# Nanobody replacements against the anti-sigma F factor antagonist

The target is the anti-sigma F factor antagonist from Eubacteriales.

Target sequence: MKIECKKINRTLLVKLYGEIDHHYTEDIRDKIDREFNKQGCNNIILDFEDVGFMDSSGIGMIIGRYKIAQEKGGKACAFGLKDNAKRIFDMSGLNKLIACFQTKEEAINSI

Starting nanobody, numbered sequentially along the chain: QVQLQESGGGLVQPGGSLRLSCAASGTIFSRSIMGWYRQAPGKERELVASILPNGFAIYAESVEGRFTISRDNVKNTLYLQMNSLKPEDTAMYYCRDLNTESWGQGTQVTVSS

The two are predicted to dock like this:
């Protein structure tokens, strides 16, 4: 499990790699939150293009990042969710809170 | 085999309250995303609320502020507290385990005008 972070203006772009499950979600949360606060961002974009699997703990991770951005008056969105992750995202109603896009450009343009 | 059993439905006046329960077995309830759905006559089944294993809840706009979803991971039970009920809340209410995509049999809620 690997993450990469880049700052674009006041937006933290976070790229996730591999499988997201309950074994790794705490570490992922801690790393993202440190970078978000360190860089002084208010928006966050989660890139799932290289995530092969995500379970319900991954949904919790997404919600936590949404809440952090909201506390700063910013927005959160995601892109690149694959079929099984997208299905869980939609069934849980998360798509009503966090916009999910197919491409990086769409996600960046939405903020 | 996942089994979901709803209870607590009934007839109630507008402005009243009901509490629905859903007892779950045959699943790892503590790791499942659980949901309440409803279906009014002639309409499609719609999400009312969902709740993650850690207790974070997501609500349909039409019920936010009036309904509270909760879970007891020790008793493997899902709850829906429904306050300030309106005639448009009349529906069959279903418990769903979103991880297994299993449904309960439903419990009827009727709010008389």
């Amino acid at each position: 499990m690997k993450i990469e972070c880049k700052k674009i203006n006041r937006t933290l772009l976070v790229k996730l790699y591999g499988e997201i499950d309950h074994h790794y979600t705490e570490d992922i949360r801690d790393k993202i939150d440190r970078e978000f606060n360190k860089q002084g961002c208010n928006n966050i974009i989660l890139d799932f293009e290289d995530v092969g699997f995500m379970d319900s703990s991954g949904i919790g991770m997404i919600i936590g990042r949404y809440k952090i951005a909201q506390e700063k008056g910013g927005k959160a969105c995601a892109f690149g969710l694959k079929d099984n992750a997208k299905r869980i995202f939609d069934m849980s109603g998360l798509n009503k809170l966090i916009a999910c896009f197919q491409t990086k450009e769409e996600a960046i343009n939405s903020i | 085999q996942v089994q979901l059993q709803e209870s607590g439905g009934g007839l109630v006046q507008p402005g009243g309250s009901l509490r629905l329960s859903c007892a779950a077995s045959g699943t790892i309830f503590s790791r499942s995303i659980m949901g309440w759905y409803r279906q009014a006559p002639g309409k499609e089944r719609e999400l009312v609320a969902s709740i993650l294993p850690n207790g974070f809840a997501i609500y349909a706009e039409s019920v936010e502020g009036r309904f509270t979803i909760s879970r007891d991971n020790v008793k493997n039970t899902l709850y829906l507290q429904m306050n300030s009920l309106k005639p448009e809340d009349t529906a069959m209410y279903y418990c769903r385990d979103l991880n297994t995509e299993s449904w309960g049999q439903g419990t009827q809620v009727t709010v008389s005008s």

All structures and outcomes here come from prediction, and none is an experimental measurement.

## Around the target's Ser56

The first mutant makes two CDR3 replacements, N99D and T100S. Binder Asn99 grazes target Ser56, while Thr100 has no lasting contact. Predicted binding is essentially unchanged, so the starting design remains the reference. Asp99 gains a hydrogen bond to Ser56, but at this stage it brings no clear benefit.

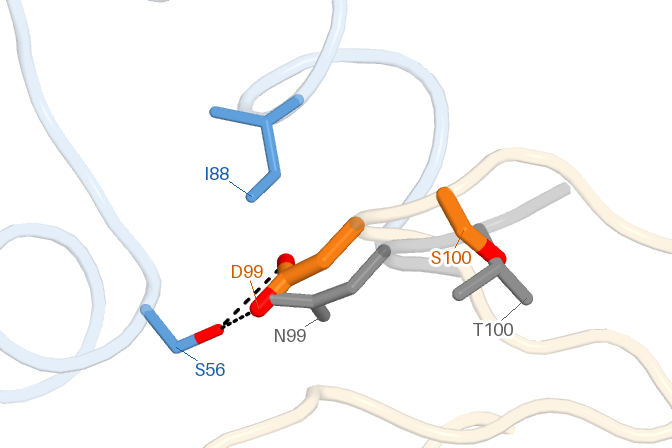
N99D and T100S near target Ser56 and Ile88, with old side chains gray, new ones orange and target residues blue. These views use one predicted model apiece and draw its polar contacts as dashes; the description keeps to bonds found in a majority of the models.

Next come R31H, L52H, P53L and F56M. In the reference, binder Arg31 makes a backbone hydrogen bond to target Ser56, which Pro53 brushes. Leu52 rests on target Ile59 and Ile63, and binder Phe56 on Ile63, Lys67 and Leu97. The mutant is predicted to destabilize the complex severely. It cannot be placed reliably, perhaps because polar histidine and flexible methionine cover that greasy surface poorly.

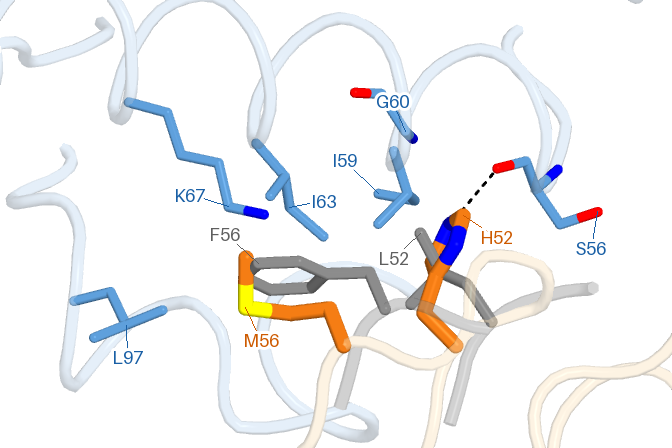
F56M and L52H with target Ile59, Ile63, Lys67 and Leu97.

R31G, P53A, I58T and R96Y revisit the binder residues beside Ser56, and also change Ile58, which lies against target Gly93 and Leu97, and Arg96, which skims target Met91. The calculation strongly disfavors the combination and finds no dependable binding mode. Threonine may offer too little nonpolar surface at 58, though any of the four could contribute.

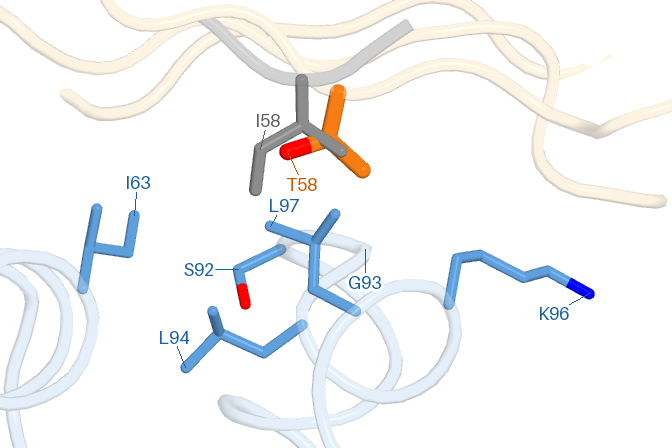
I58T beside target Gly93, Leu94, Lys96 and Leu97.

N99D is then tried alone, at the asparagine that grazes target Ser56. It is expected to be neither a stronger nor a weaker binder. The hydrogen bond to Ser56 reappears, while binder Leu52 loses touch with target Ile59, so gain and loss may cancel.

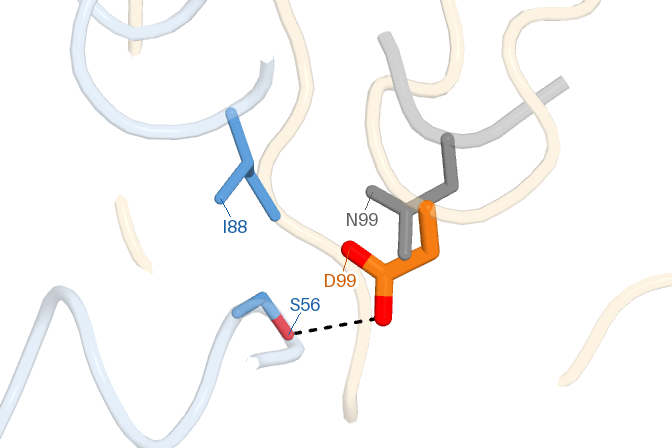
N99D near target Ser56 and Ile88.

In CDR1, R31Y and I33R replace the arginine whose backbone bonds to target Ser56 and the isoleucine nestled against Ser56 and Ile59. The pair is predicted to diminish binding sharply, leaving the arrangement uncertain. A long, charged arginine is plausibly a poor fit for the isoleucine's nonpolar niche.

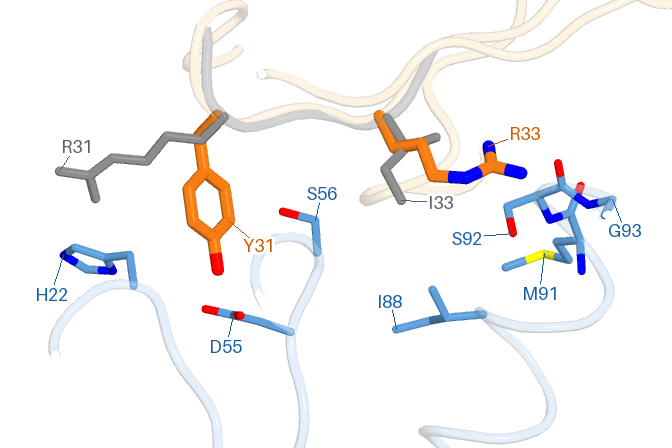
I33R and R31Y laid onto the reference pose, near target His22, Asp55 and Ser56.

## The patch around the target's Leu97

Another mutant combines I33V, I58R, R96K and E101Q. Binder Ile33 touches target Ser56 and Ile59, Ile58 touches Gly93 and Leu97, and Arg96 skims Met91. Glu101 leans on Met91 and forms a salt bridge with target Arg87. A far weaker binder is expected, and no trustworthy pose emerges. Arginine at 58 would bring charge to a hydrophobic spot near target Lys96, one possible cause among several.

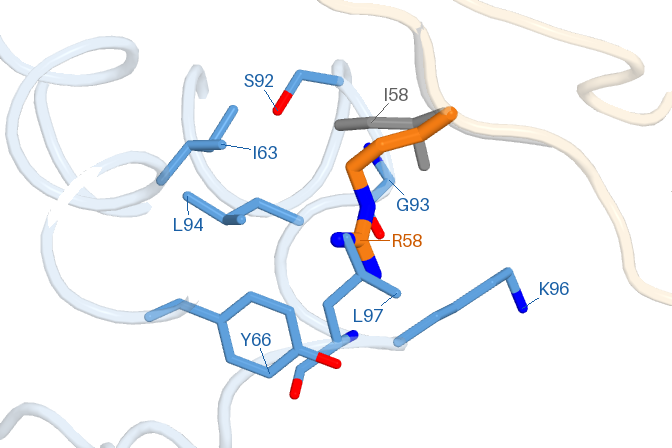
I58R laid onto the reference pose, near target Gly93, Lys96 and Leu97.

R31K, F56N, I58Y and L98E alter the binder's backbone link to Ser56, both residues covering target Leu97, and Leu98, which sits on target Met91 and Ser92. This set is heavily disfavored by the calculation. With no reliable structure, a reasonable guess is that asparagine and glutamate strip away needed hydrophobic contact.

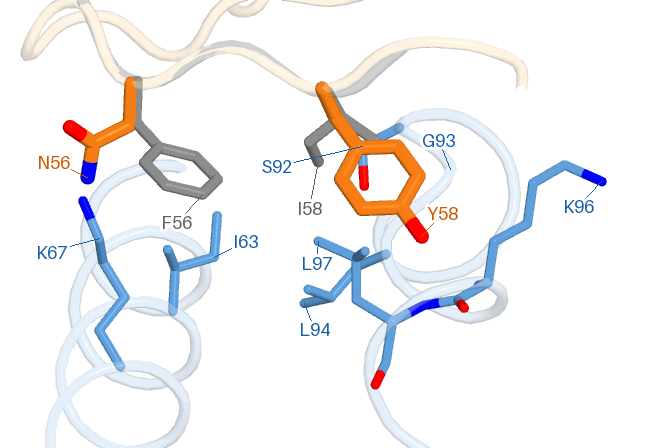
I58Y and F56N laid onto the reference pose, near target Ile63, Lys67 and Leu97.

F56Y and L98V are more conservative changes to the binder ring on target Ile63, Lys67 and Leu97 and the leucine on Met91 and Ser92. Together they are predicted to destabilize the complex. Tyr56 keeps the ring's partners and binder Arg96 settles onto Met91, but Val98 no longer reaches Ser92, and binder Ser50 also packs less against it. Looser packing there may be the cost, though the added hydroxyl cannot be excluded.

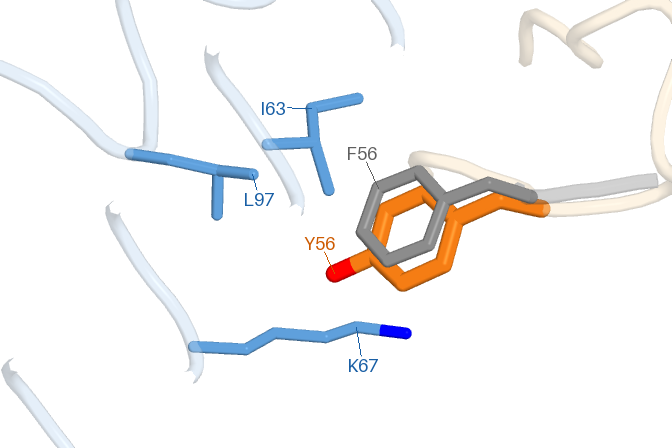
F56Y with target Ile63, Lys67 and Leu97.

Back in CDR1, S32V changes a binder serine with no persistent target contact. The calculation is indifferent. Val32 only brushes target Ser56, probably too lightly to matter.

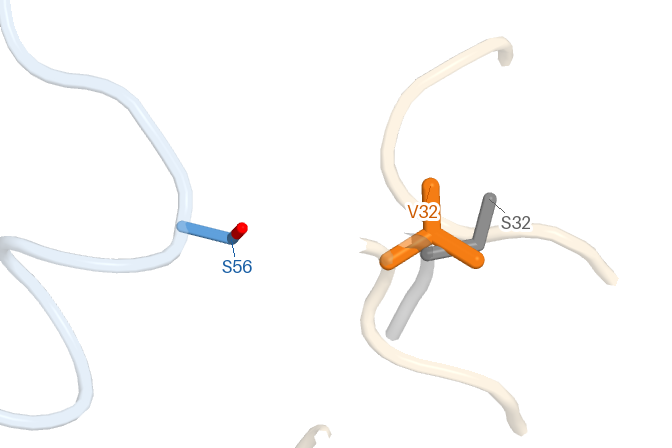
S32V beside target Ser56.

I58Y now appears alone, replacing the binder isoleucine on target Gly93 and Leu97. It is predicted to boost binding and becomes the reference. Tyr58 keeps those partners and reaches target Lys96, while binder Phe56 picks up Leu94 and Glu101 presses against Arg87. The broad ring likely covers more of the patch, suggesting that the earlier mutant containing it suffered from its other replacements.

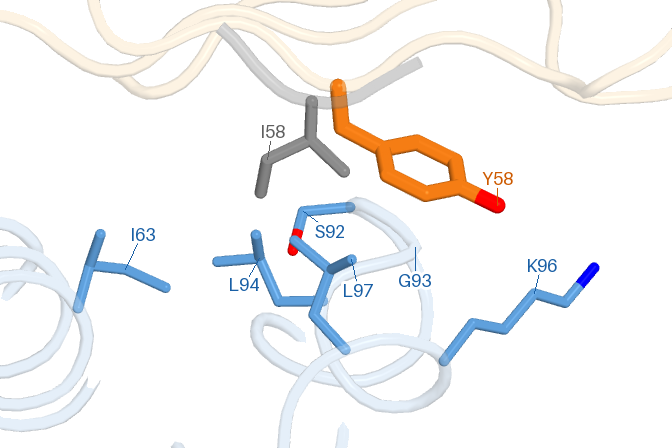
I58Y with target Gly93, Leu94, Lys96 and Leu97.

## The target helices at Ile59 and Arg87

The next mutant carries L52F, Y58I, R96L and N99D. In the reference, binder Leu52 touches target Ile59, and Tyr58 covers Gly93, Lys96 and Leu97. Binder Arg96 sits near the like-charged target Arg87, and Asn99 grazes Ser56 and Ile88. The mutant is predicted to stabilize the complex and takes over as the reference, with isoleucine back at 58.

Phe52 spreads across target Ile59, Gly60, Ile63, Ser92 and Leu94, probably filling space that leucine leaves open. Leu96 removes a likely repulsion, and Asp99 hydrogen-bonds to both the side chain and backbone of Ser56. Binder Leu98 gains Ile88 and a backbone bond to Arg87, while Ile33 takes over Arg31's backbone bond to Ser56. The credit cannot be divided among the four.

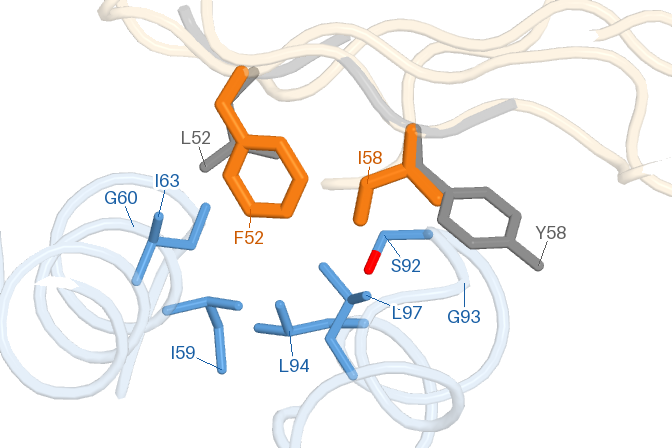
L52F and Y58I with target Ile59, Gly60, Ile63, Ser92, Leu94 and Leu97.

R31L, S32V, F56I and D99T follow. Binder Arg31 now hydrogen-bonds to target His22, Ser32 brushes Ser56, Phe56 covers Ile63, Lys67 and Leu97, and Asp99 holds Ser56. This is expected to be a weaker binder. Leu31 trades the His22 bond for a backbone bond to Ser56, Ile56 falls short of Leu97, and Thr99 loses the bond to Ser56's backbone. Binder Ile33 and Leu98 also lose their backbone bonds, so several small losses may add up.

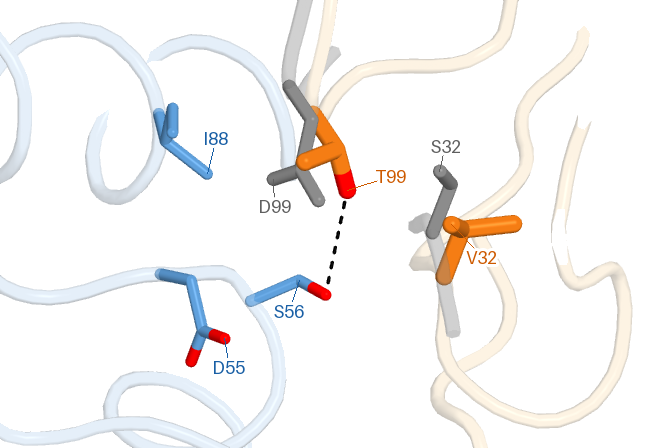
D99T and S32V near target Asp55, Ser56 and Ile88.

S32I and E101G change the binder serine that brushes target Ser56 and the glutamate salt-bridged to target Arg87. The calculation favors the pair, which becomes the reference. Both new residues touch the target only lightly, but binder Tyr37 and Leu96 now nestle against Met91. Glycine may let CDR3 settle closer, although neither replacement is tested alone. The salt bridge appears dispensable here.

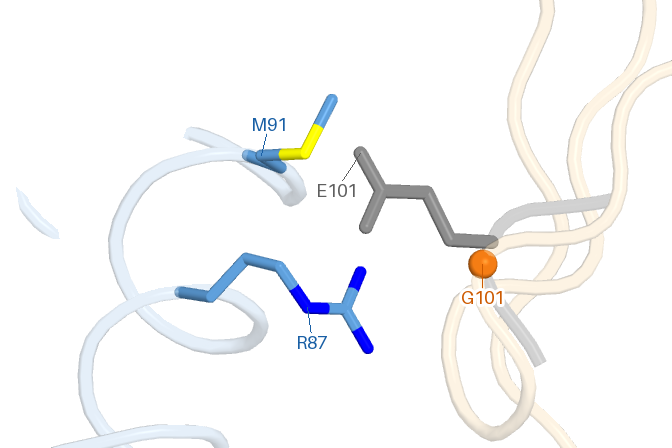
E101G with target Arg87 and Met91.

## The target's Met91 and Ser92

I32Y, S50R, F52A and G101S involve two peripheral binder residues, Ile32 near Ser56 and Gly101 near Arg87, and two central ones. Ser50 hydrogen-bonds to the backbone of target Ser92, and Phe52 spans Ile59, Gly60, Ile63 and Ser92. The mutant is predicted to diminish binding drastically, with no credible pose. Alanine would leave a hollow, and arginine probably overfills the serine's space.

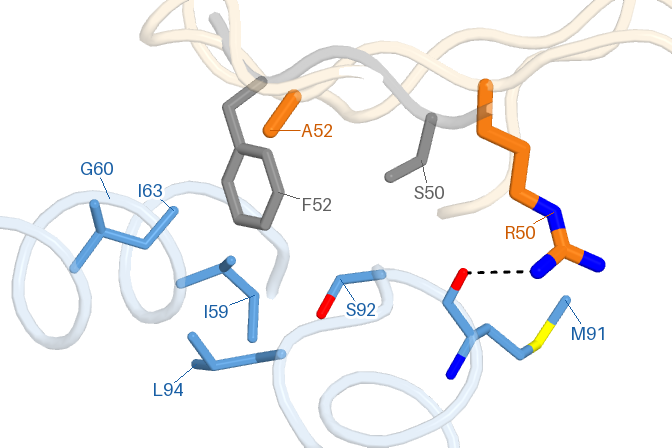
F52A and S50R with target Ile59, Ile63, Met91 and Ser92.

With R31T, F56V, L98D and G101W, the changes fall on the binder's contacts with target His22, the Leu97 patch, the Ile88–Met91–Ser92 surface and Arg87, respectively. A much weaker binder is expected, and its placement is unresolved. Valine probably covers too little, while aspartate would bury a charge against nonpolar side chains.

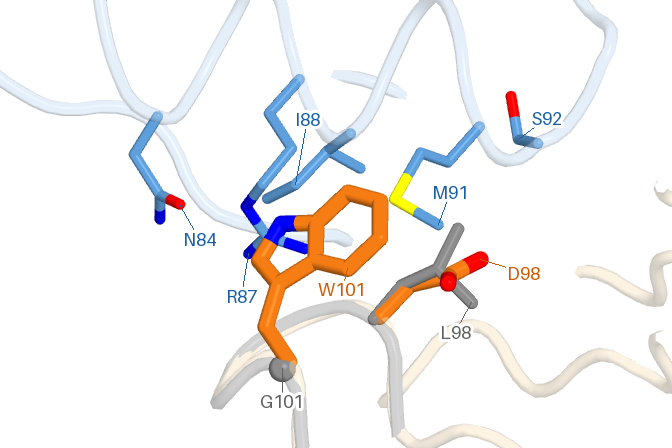
L98D and G101W laid onto the reference pose, near target Arg87, Ile88, Met91 and Ser92.

S50G, L96G, D99E and T100S replace the binder serine bonded to target Ser92, the leucine on Met91, the aspartate bonded to Ser56 and Arg87, and a threonine grazing Arg87. The calculation disfavors this by a wide margin and settles on no pose. The glycines remove contacting side chains, and the longer glutamate might disturb the hydrogen bonds or approach negatively charged target Asp55.

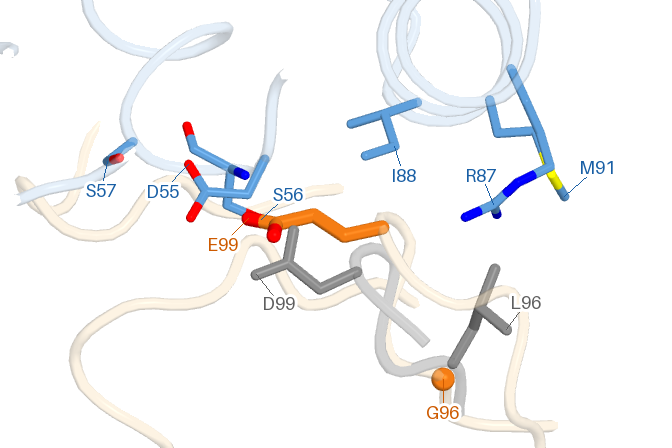
D99E and L96G laid onto the reference pose, near target Asp55, Ser56, Arg87 and Met91.

R31Y, S50A, F52Y and F56Y change the binder's hydrogen-bonding partners for target His22 and Ser92, plus both rings on Ile63. The combination is predicted to destabilize the complex greatly. Tyr31 leaves His22, Ala50 cannot make the serine's hydrogen bond, and Tyr52 loses Gly60 and Ser92, while Tyr56 keeps its contacts. Binder Ile58 also slips off Leu94. This close-fitting region seems sensitive to where hydroxyls sit.

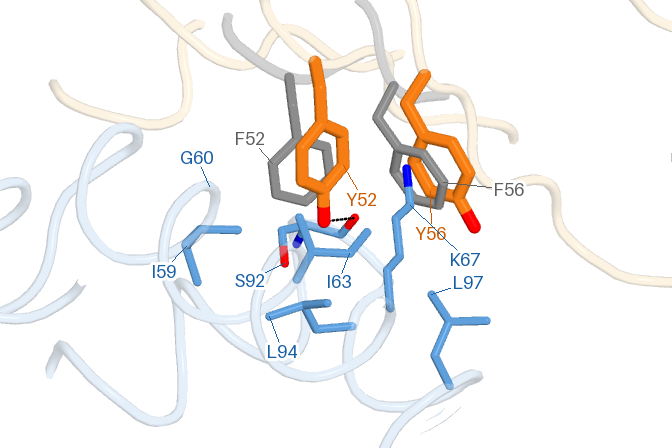
F52Y and F56Y with target Ile59, Gly60, Ile63, Lys67, Ser92 and Leu97.

R31T and S50Q change the binder residues bonded to target His22 and the Ser92 backbone. Predicted binding falls steeply, and the complex cannot be modelled with confidence. Threonine may be too short to reach His22, and glutamine too long for the serine's place.

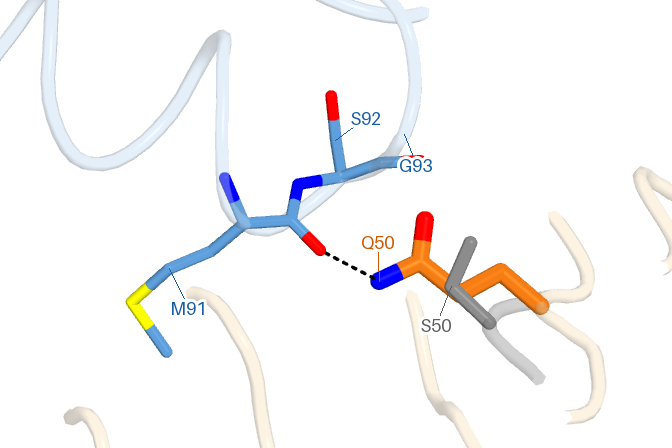
S50Q near target Met91, Ser92 and Gly93.

## What the target wants from a binder

The best design carries S32I, L52F, R96L, N99D and E101G. It is expected to be a far stronger binder than the start, and its interface is modelled with confidence.

Final sequence: QVQLQESGGGLVQPGGSLRLSCAASGTIFSRIIMGWYRQAPGKERELVASIFPNGFAIYAESVEGRFTISRDNVKNTLYLQMNSLKPEDTAMYYCLDLDTGSWGQGTQVTVSS

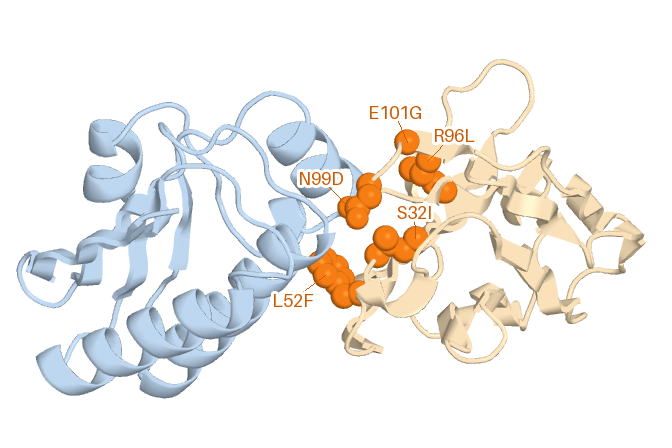
The final complex, with the target pale blue, the binder pale orange and side chains that differ from the start as orange spheres.

The predictions favor broad hydrophobic cover of target Ile59, Ile63 and Leu97, supplied by binder Ile33, Phe52, Phe56 and Ile58. Tyrosine also suits 58, at least alongside Leu52. Around target Met91, they favor Leu96 and Leu98, supported by framework Tyr37 and Trp103.

The favored polar contacts are small Ser50 at the target's Ser92 backbone, Arg31 at His22 and Asp99 at Ser56, though Asp99 alone makes no difference. Binder position 32 seems tolerant, and 101 needs no salt bridge.

The calculation disfavors mutants that put charge at binder positions 33, 58 or 98, shrink the side chains at 52, 56 or 98, or replace Ser50. Since those changes always come with others, each is a caution rather than an isolated effect.